Biochemist: What surface does the binder cover on this target, a cupin type-2 domain-containing protein from the Microgenomates group?

Structural biologist: Its two helices lie across strands rich in aromatic and aliphatic side chains, and reach the neighboring loops. Every structure and binding effect here is computed, not measured.

Biochemist: The target sequence is MNHKENIDTLPTEQIHDGTAFVKRLVRVGKKNGRLQTFNYAWIKKGGQLESHAHPDGIEYYYFLSGSGKMLLDKDWLDVNSGDFVIVPPKTTHSLKNPHNEDLKFLTIRTLLT

The starting binder, our first parent, is MKKETRKLLEEIFKEVFEAIEEMKEDADEEYEEDVREVDEDEDLPEEEKREIKEELKYDHEDDKDLLEQAERRIKKFKKAILAR

Backbone model:
């Protein structure tokens, strides 16, 4: 008997030019809940998530494997497996993978309070 | 895993599960209000009221199922992350 759920069976969405990918663990039609996103994501070699900001939510990144570079407003950070990053509202952020290994991470966005 | 990181993850997962419970409660309240609005509509024939309420019921059940699936997946993911 198989009780395992495999996240590989969730739909994969490509971001822009096919170098970043997302699987959504929360798929509800209504967008008003405090939990906005819970995603498993990865960025291939040379890929990136373009710079953006969220106006009214806090976003958490937990890096599962690989390494990369993350922009928070004006500050570049090295990110590695096991790192945890908090992105406050209205904080411009982006993420690059200049390395061969896929950069895999969890993103969670919640509305404040 | 560092002690500080584990503590932050536990707090975030707690917030995530609380948010899911809020979303379930909000879905129940929205359903009850939608049903009430249909029942109170004096311009709808009874057969149309019945058809609309059946659709509301199925949509509500689907929304709840998706939230419960999300909750189960996130619980398993939490266990895997906090194990290492």
């Amino acid at each position: 008997m198989n009780h395992k759920e495999n996240i590989d069976t969730l739909p994969t969405e490509q971001i822009h030019d096919g170098t970043a990918f997302v699987k959504r663990l929360v798929r509800v039609g209504k967008k008003n809940g405090r939990l906005q996103t819970f995603n498993y994501a990865w960025i291939k070699k040379g890929g990136q998530l373009e710079s953006h900001a969220h106006p009214d939510g806090i976003e958490y990144y937990y890096f599962l494997s690989g390494s990369g570079k993350m922009l928070l407003d004006k500050d570049w950070l090295d990110v590695n497996s096991g790192d945890f990053v908090i992105v406050p509202p209205k904080t411009t952020h982006s993420l690059k993978n200049p390395h061969n290994e896929d950069l895999k991470f969890l993103t969670i966005r919640t509305l404040l309070t | 895993m560092k002690k500080e990181t584990r503590k932050l993850l536990e707090e975030i997962f707690k917030e995530v599960f609380e948010a899911i419970e809020e979303m379930k409660e909000d879905a129940d309240e929205e359903y009850e209000e939608d049903v009430r609005e249909v029942d109170e509509d004096e311009d709808l024939p009874e057969e149309e009221k019945r058809e609309i309420k059946e659709e509301l019921k199925y949509d509500h059940e689907d929304d709840k199922d998706l939230l419960e699936q999300a909750e189960r997946r996130i619980k398993k993911f939490k266990k895997a992350i906090l194990a290492r």

Would swapping arginine 72 to lysine make the binder better?

Structural biologist: Arg72, in the second helix, forms a salt bridge with target Glu5. Probably not; predicted binding looks unchanged, so the parent stays. Lysine hardly reaches Glu5, suggesting the bridge is dispensable.

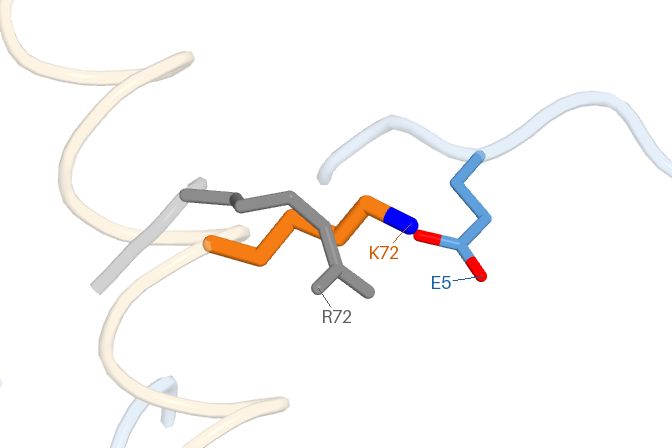
Arginine 72 to lysine beside target Glu5, with the old side chain gray, the new orange and the target blue. Here and below, any dashes link polar atoms that lie close in one sampled model; the description keeps to bonds found in a majority of the models.

Biochemist: What is expected of leucine 8 to lysine?

Structural biologist: Leu8, in the first helix, rests on target Phe84. Binding is likely much impaired. No reliable pose emerges, perhaps because this greasy patch tolerates charge poorly.

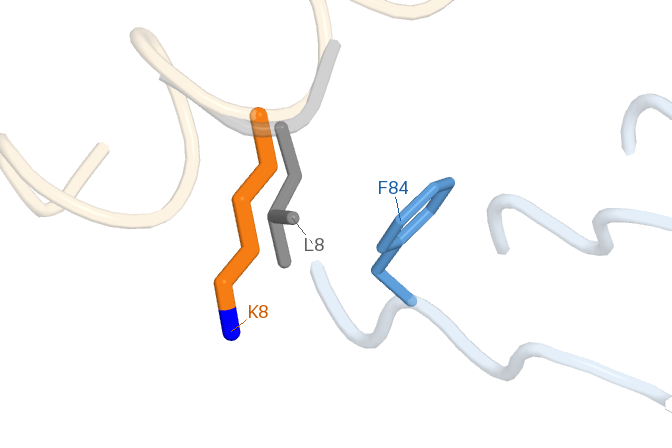
Leucine 8 to lysine, overlaid on the parent's pose near target Phe84.

Biochemist: Does glutamate 15 to lysine reduce binding?

Structural biologist: Glu15 pairs with target Arg34 and hydrogen-bonds to Tyr60 and Thr110. Yes, predicted binding falls sharply. The placement becomes uncertain, plausibly because lysine turns attraction to Arg34 into repulsion.

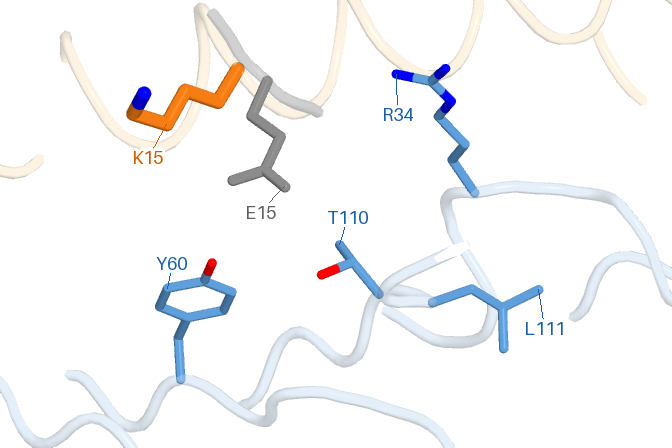
Glutamate 15 to lysine near target Arg34, Tyr60 and Thr110.

Biochemist: Would valine 16 to alanine, leucine 66 to methionine and isoleucine 74 to methionine together help?

Structural biologist: On the target, Val16 contacts Leu35 and Phe38, Leu66 grazes Arg27 and Val28, and Ile74 meets Phe38. Probably not; the prediction looks far worse, with no dependable pose. Packing around Phe38 may suffer, but no single swap can be blamed.

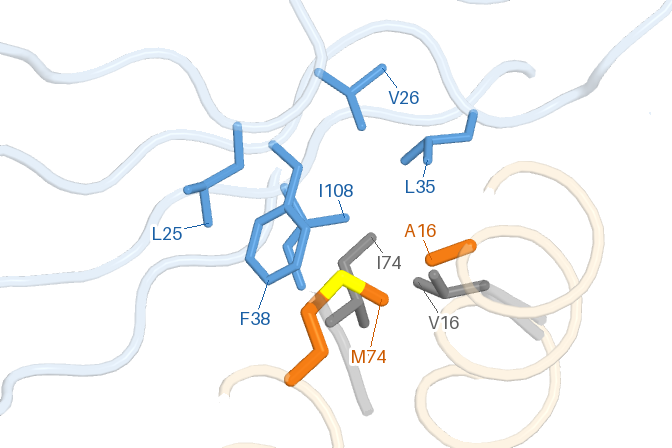
Valine 16 to alanine and isoleucine 74 to methionine near target Leu35 and Phe38.

Biochemist: What is the outlook for leucine 8 to glutamine, isoleucine 12 to valine and lysine 78 to phenylalanine?

Structural biologist: Leu8 and Ile12 share target Phe84, Ile12 also touches Tyr60, and Lys78 has no stable partner. Binding is likely much improved, and this mutant becomes the parent. Gln8 keeps target Phe84, Val12 keeps only Tyr60, and Phe78 stays unengaged. Binder Thr5, Phe13 and Arg73 gain target Phe84, Ile108 and Thr9, respectively. The helices may settle better, though the credit cannot be divided.

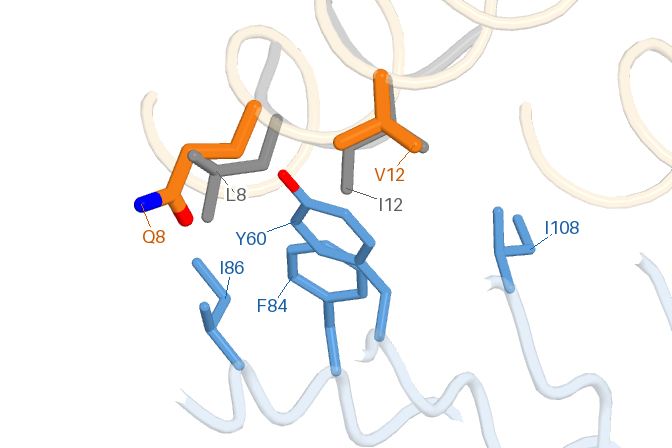
Isoleucine 12 to valine and leucine 8 to glutamine near target Tyr60 and Phe84.

Biochemist: Does alanine 27 to threonine weaken binding?

Structural biologist: Ala27, in the first helix, makes no lasting target contact. No, predicted binding increases, and we keep the swap. Thr27 makes none either, so the effect may be indirect: binder Met23 gains target Asn32, and binder Asp34 pairs with target Lys30.

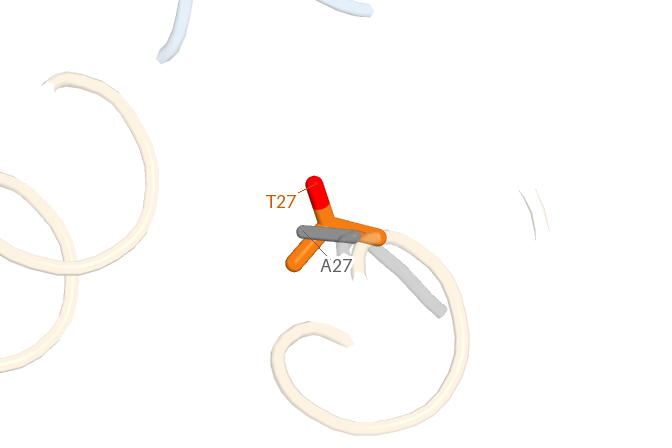
Alanine 27 to threonine, with no target residue close enough to draw.

Biochemist: Would alanine 19 to leucine be an improvement?

Structural biologist: Ala19 sits against target Arg34. Probably not; it models worse. Leucine adds target Leu35 and Thr110, but binder Phe13 and Glu15 lose packing, suggesting that bulk displaces its neighbors.

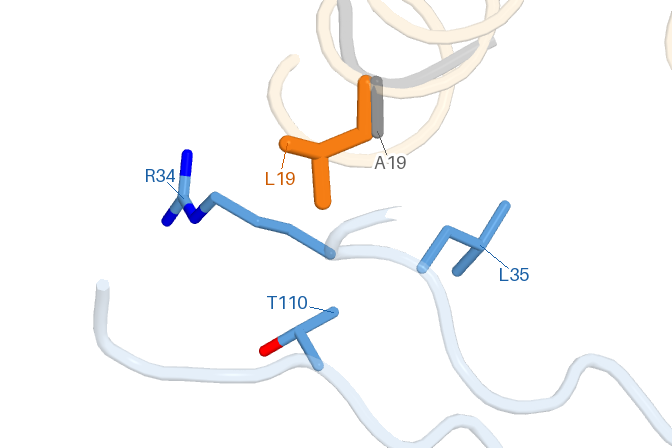
Alanine 19 to leucine near target Arg34, Leu35 and Thr110.

Biochemist: How should phenylalanine 77 to arginine fare?

Structural biologist: Phe77 nestles among target Ile7, Leu25, Tyr40 and Leu106. Binding is likely far weaker. No convincing pose remains, presumably because a charge replaces a ring in a hydrophobic pocket.

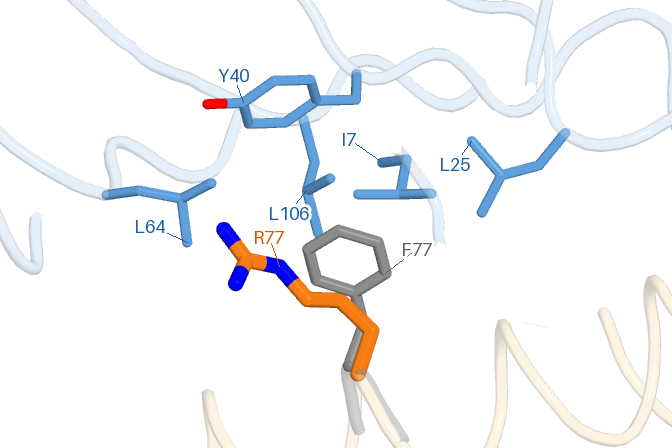
Phenylalanine 77 to arginine, overlaid on the parent's pose among target Ile7, Leu25, Tyr40 and Leu106.

Biochemist: Does aspartate 63 to glutamate reduce binding?

Structural biologist: Asp63 hydrogen-bonds to the backbone of target Gly29. Yes, the prediction is weaker. Glutamate only skims that loop, so its extra carbon probably misplaces the carboxylate.

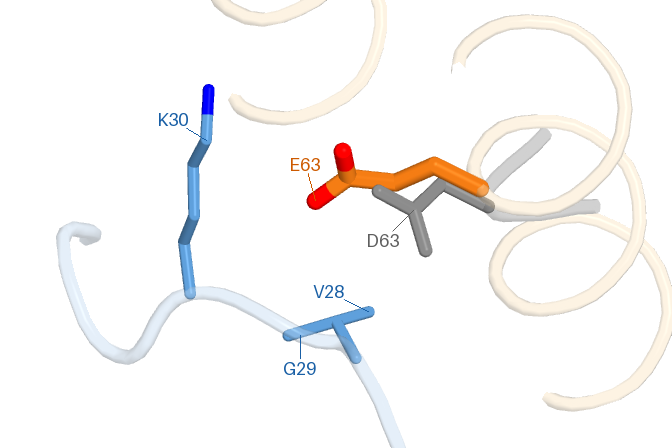
Aspartate 63 to glutamate near target Val28, Gly29 and Lys30.

Biochemist: Would glutamate 15 to arginine improve the binder?

Structural biologist: In this parent, Glu15 pairs with target Arg34 and leans on Thr110. Probably not; the prediction looks much worse. Arginine hydrogen-bonds to target Tyr60 but forfeits the salt bridge. As with lysine, positive charge seems unwelcome here.

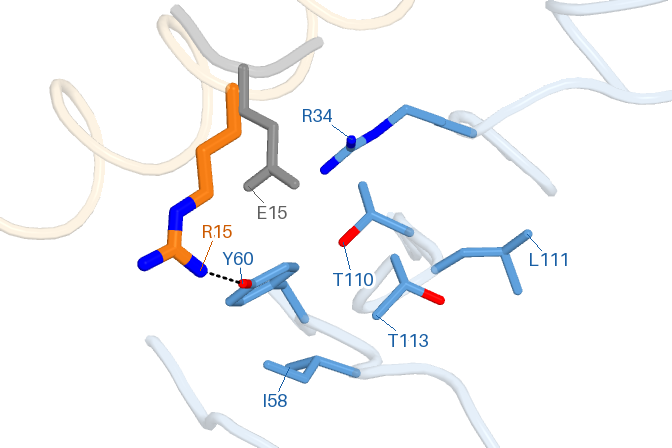
Glutamate 15 to arginine near target Arg34, Tyr60 and Thr110.

Biochemist: What is predicted for arginine 72 to glutamine?

Structural biologist: Arg72 still pairs with target Glu5. Binding is likely improved, making this the parent. Gln72 has no regular partner, while binder Arg73 and Lys76 engage target Asn6. Lysine also gave up the bridge without benefit, so removing the charge may be what helps.

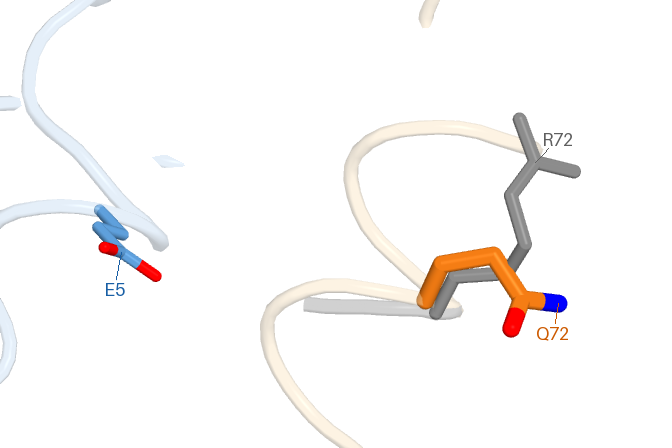
Arginine 72 to glutamine beside target Glu5.

Biochemist: Does combining glutamate 15 to tryptophan, glutamate 22 to aspartate and arginine 73 to tyrosine reduce binding?

Structural biologist: Both glutamates pair with target Arg34; Arg73 hydrogen-bonds to target Asn6 and Thr9 and lies against Leu10 and Leu25. Yes, predicted binding drops steeply, leaving no trustworthy pose. Polar anchors on both helices change at once, so the cause is unresolved.

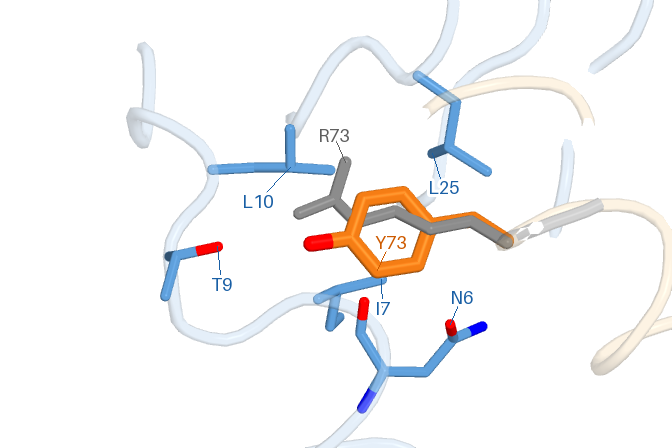
Arginine 73 to tyrosine, overlaid on the parent's pose near target Asn6, Thr9, Leu10 and Leu25.

Biochemist: Would leucine 66 to glutamine help?

Structural biologist: Leu66 now lies against target Arg27 and Val28. Probably not; it models worse. Glutamine barely reaches either, suggesting that this loop prefers a nonpolar partner.

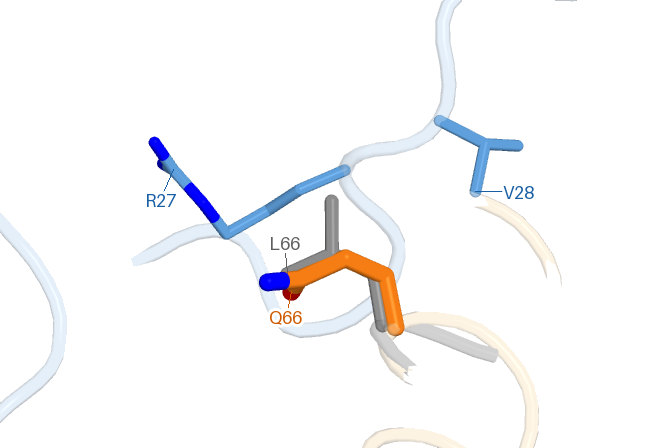
Leucine 66 to glutamine near target Arg27 and Val28.

Biochemist: What is expected of lysine 2 to aspartate?

Structural biologist: Lys2, in the binder's N-terminal loop, has no consistent target contact. Binding is likely severely impaired. The pose becomes unreliable, and the contacts do not explain why.

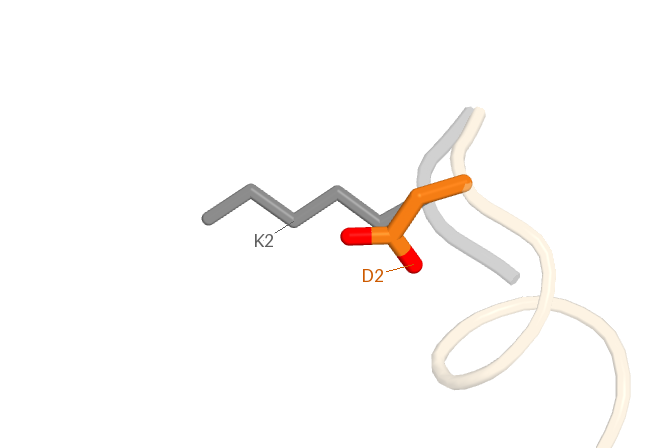
Lysine 2 to aspartate, overlaid on the parent's pose with no target residue close enough to draw.

Biochemist: Does isoleucine 81 to valine cost any binding?

Structural biologist: Ile81, late in the second helix, contacts target Tyr62. Yes, a great deal in the prediction. Valine keeps Tyr62, while binder Phe13 loses target Ile108 and binder Glu18 loses target Arg34. The smaller side chain may shift the whole binder, though that is uncertain.

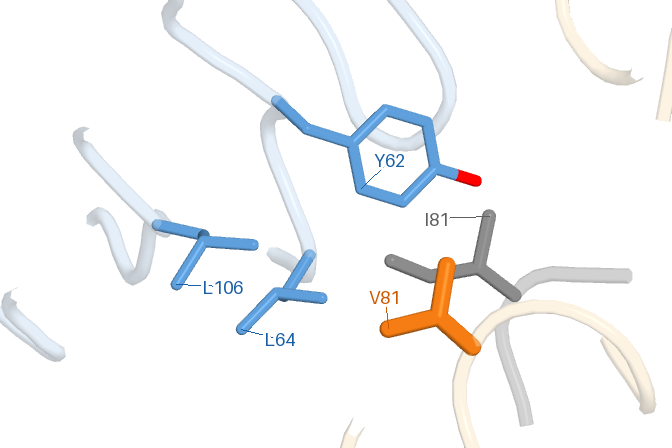
Isoleucine 81 to valine near target Tyr62, Leu64 and Leu106.

Biochemist: Would phenylalanine 13 to tyrosine, glutamate 18 to glutamine and leucine 66 to arginine make a better binder?

Structural biologist: On the target, Phe13 touches Phe38 and Ile108, Glu18 pairs with Arg34, and Leu66 covers Arg27 and Val28. Probably not; the prediction looks far worse. Tyr13 loses its footing, Gln18 merely brushes target Arg34, and Arg66 just grazes target Arg27. Lost packing and lost charge pairing could both contribute.

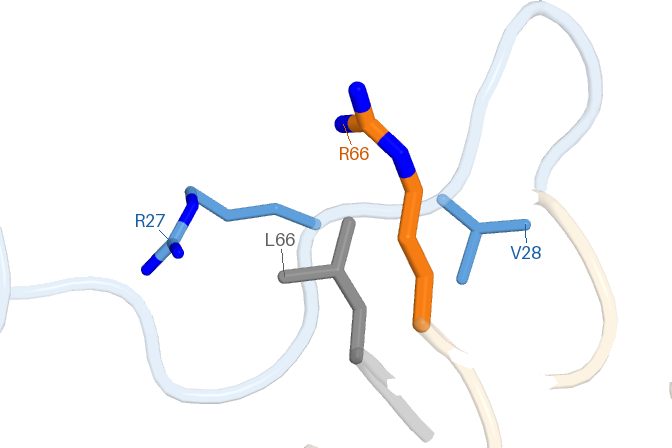
Leucine 66 to arginine near target Arg27 and Val28.

Biochemist: How should leucine 67 to arginine, arginine 73 to tyrosine and lysine 76 to tyrosine fare?

Structural biologist: Leu67 touches target Val28, Arg73 holds target Asn6 and Thr9, and Lys76 also meets Asn6. Binding is likely greatly impaired, with no settled pose. Charge beside target Val28 or rings crowding Asn6 could be responsible; Tyr73 never appears alone.

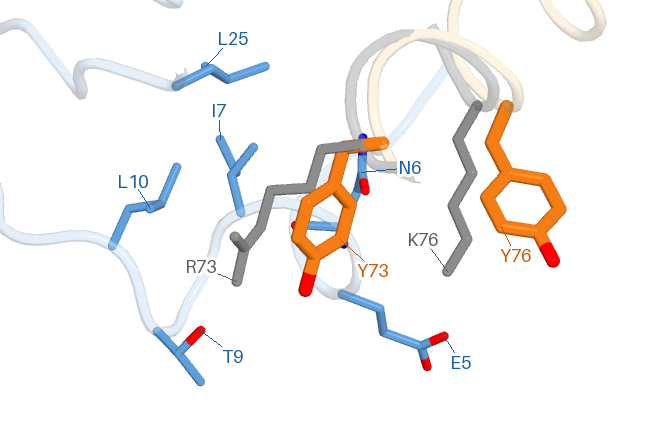
Arginine 73 to tyrosine and lysine 76 to tyrosine, overlaid on the parent's pose near target Asn6 and Thr9.

Biochemist: Which design comes out best overall?

Structural biologist: The parent carrying Gln8, Val12, Thr27, Gln72 and Phe78. It has a confidently modelled interface and is predicted to bind far better than the start.

Its sequence is MKKETRKQLEEVFKEVFEAIEEMKEDTDEEYEEDVREVDEDEDLPEEEKREIKEELKYDHEDDKDLLEQAEQRIKKFFKAILAR

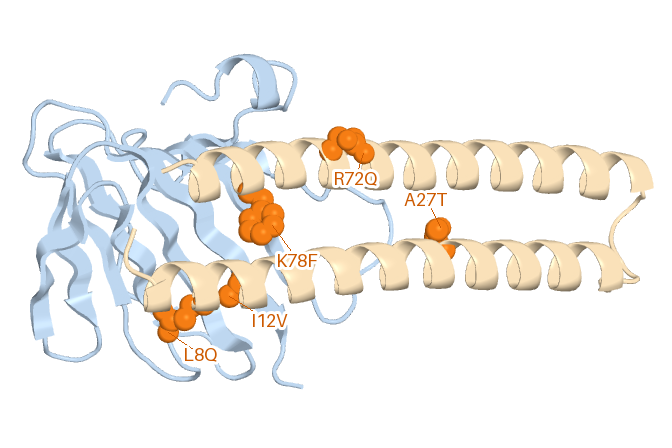
The final complex, with the target pale blue, the binder pale orange and side chains that differ from the start as orange spheres.

Biochemist: So what does this target want from a binder?

Structural biologist: The predictions favor a hydrophobic center: binder Phe77 in the pocket around target Tyr40, Ile81 on target Tyr62, and Leu66 on the loop at target Val28. Binder Phe13, Val16 and Ile74 surround target Phe38, though they change only in combinations.

At the edges, they favor binder Glu15 facing target Arg34, flanked by Glu18 and Glu22, and a short Asp63 at the backbone of target Gly29. Binder Arg73 holds target Asn6 and Thr9, with neutral glutamine preferred next door at 72.

On the binder, they disfavor positive charge at 8, 15 and 77, extra bulk at 19, a polar side chain at 66, trimming Ile81 and, for unexplained reasons, aspartate at 2.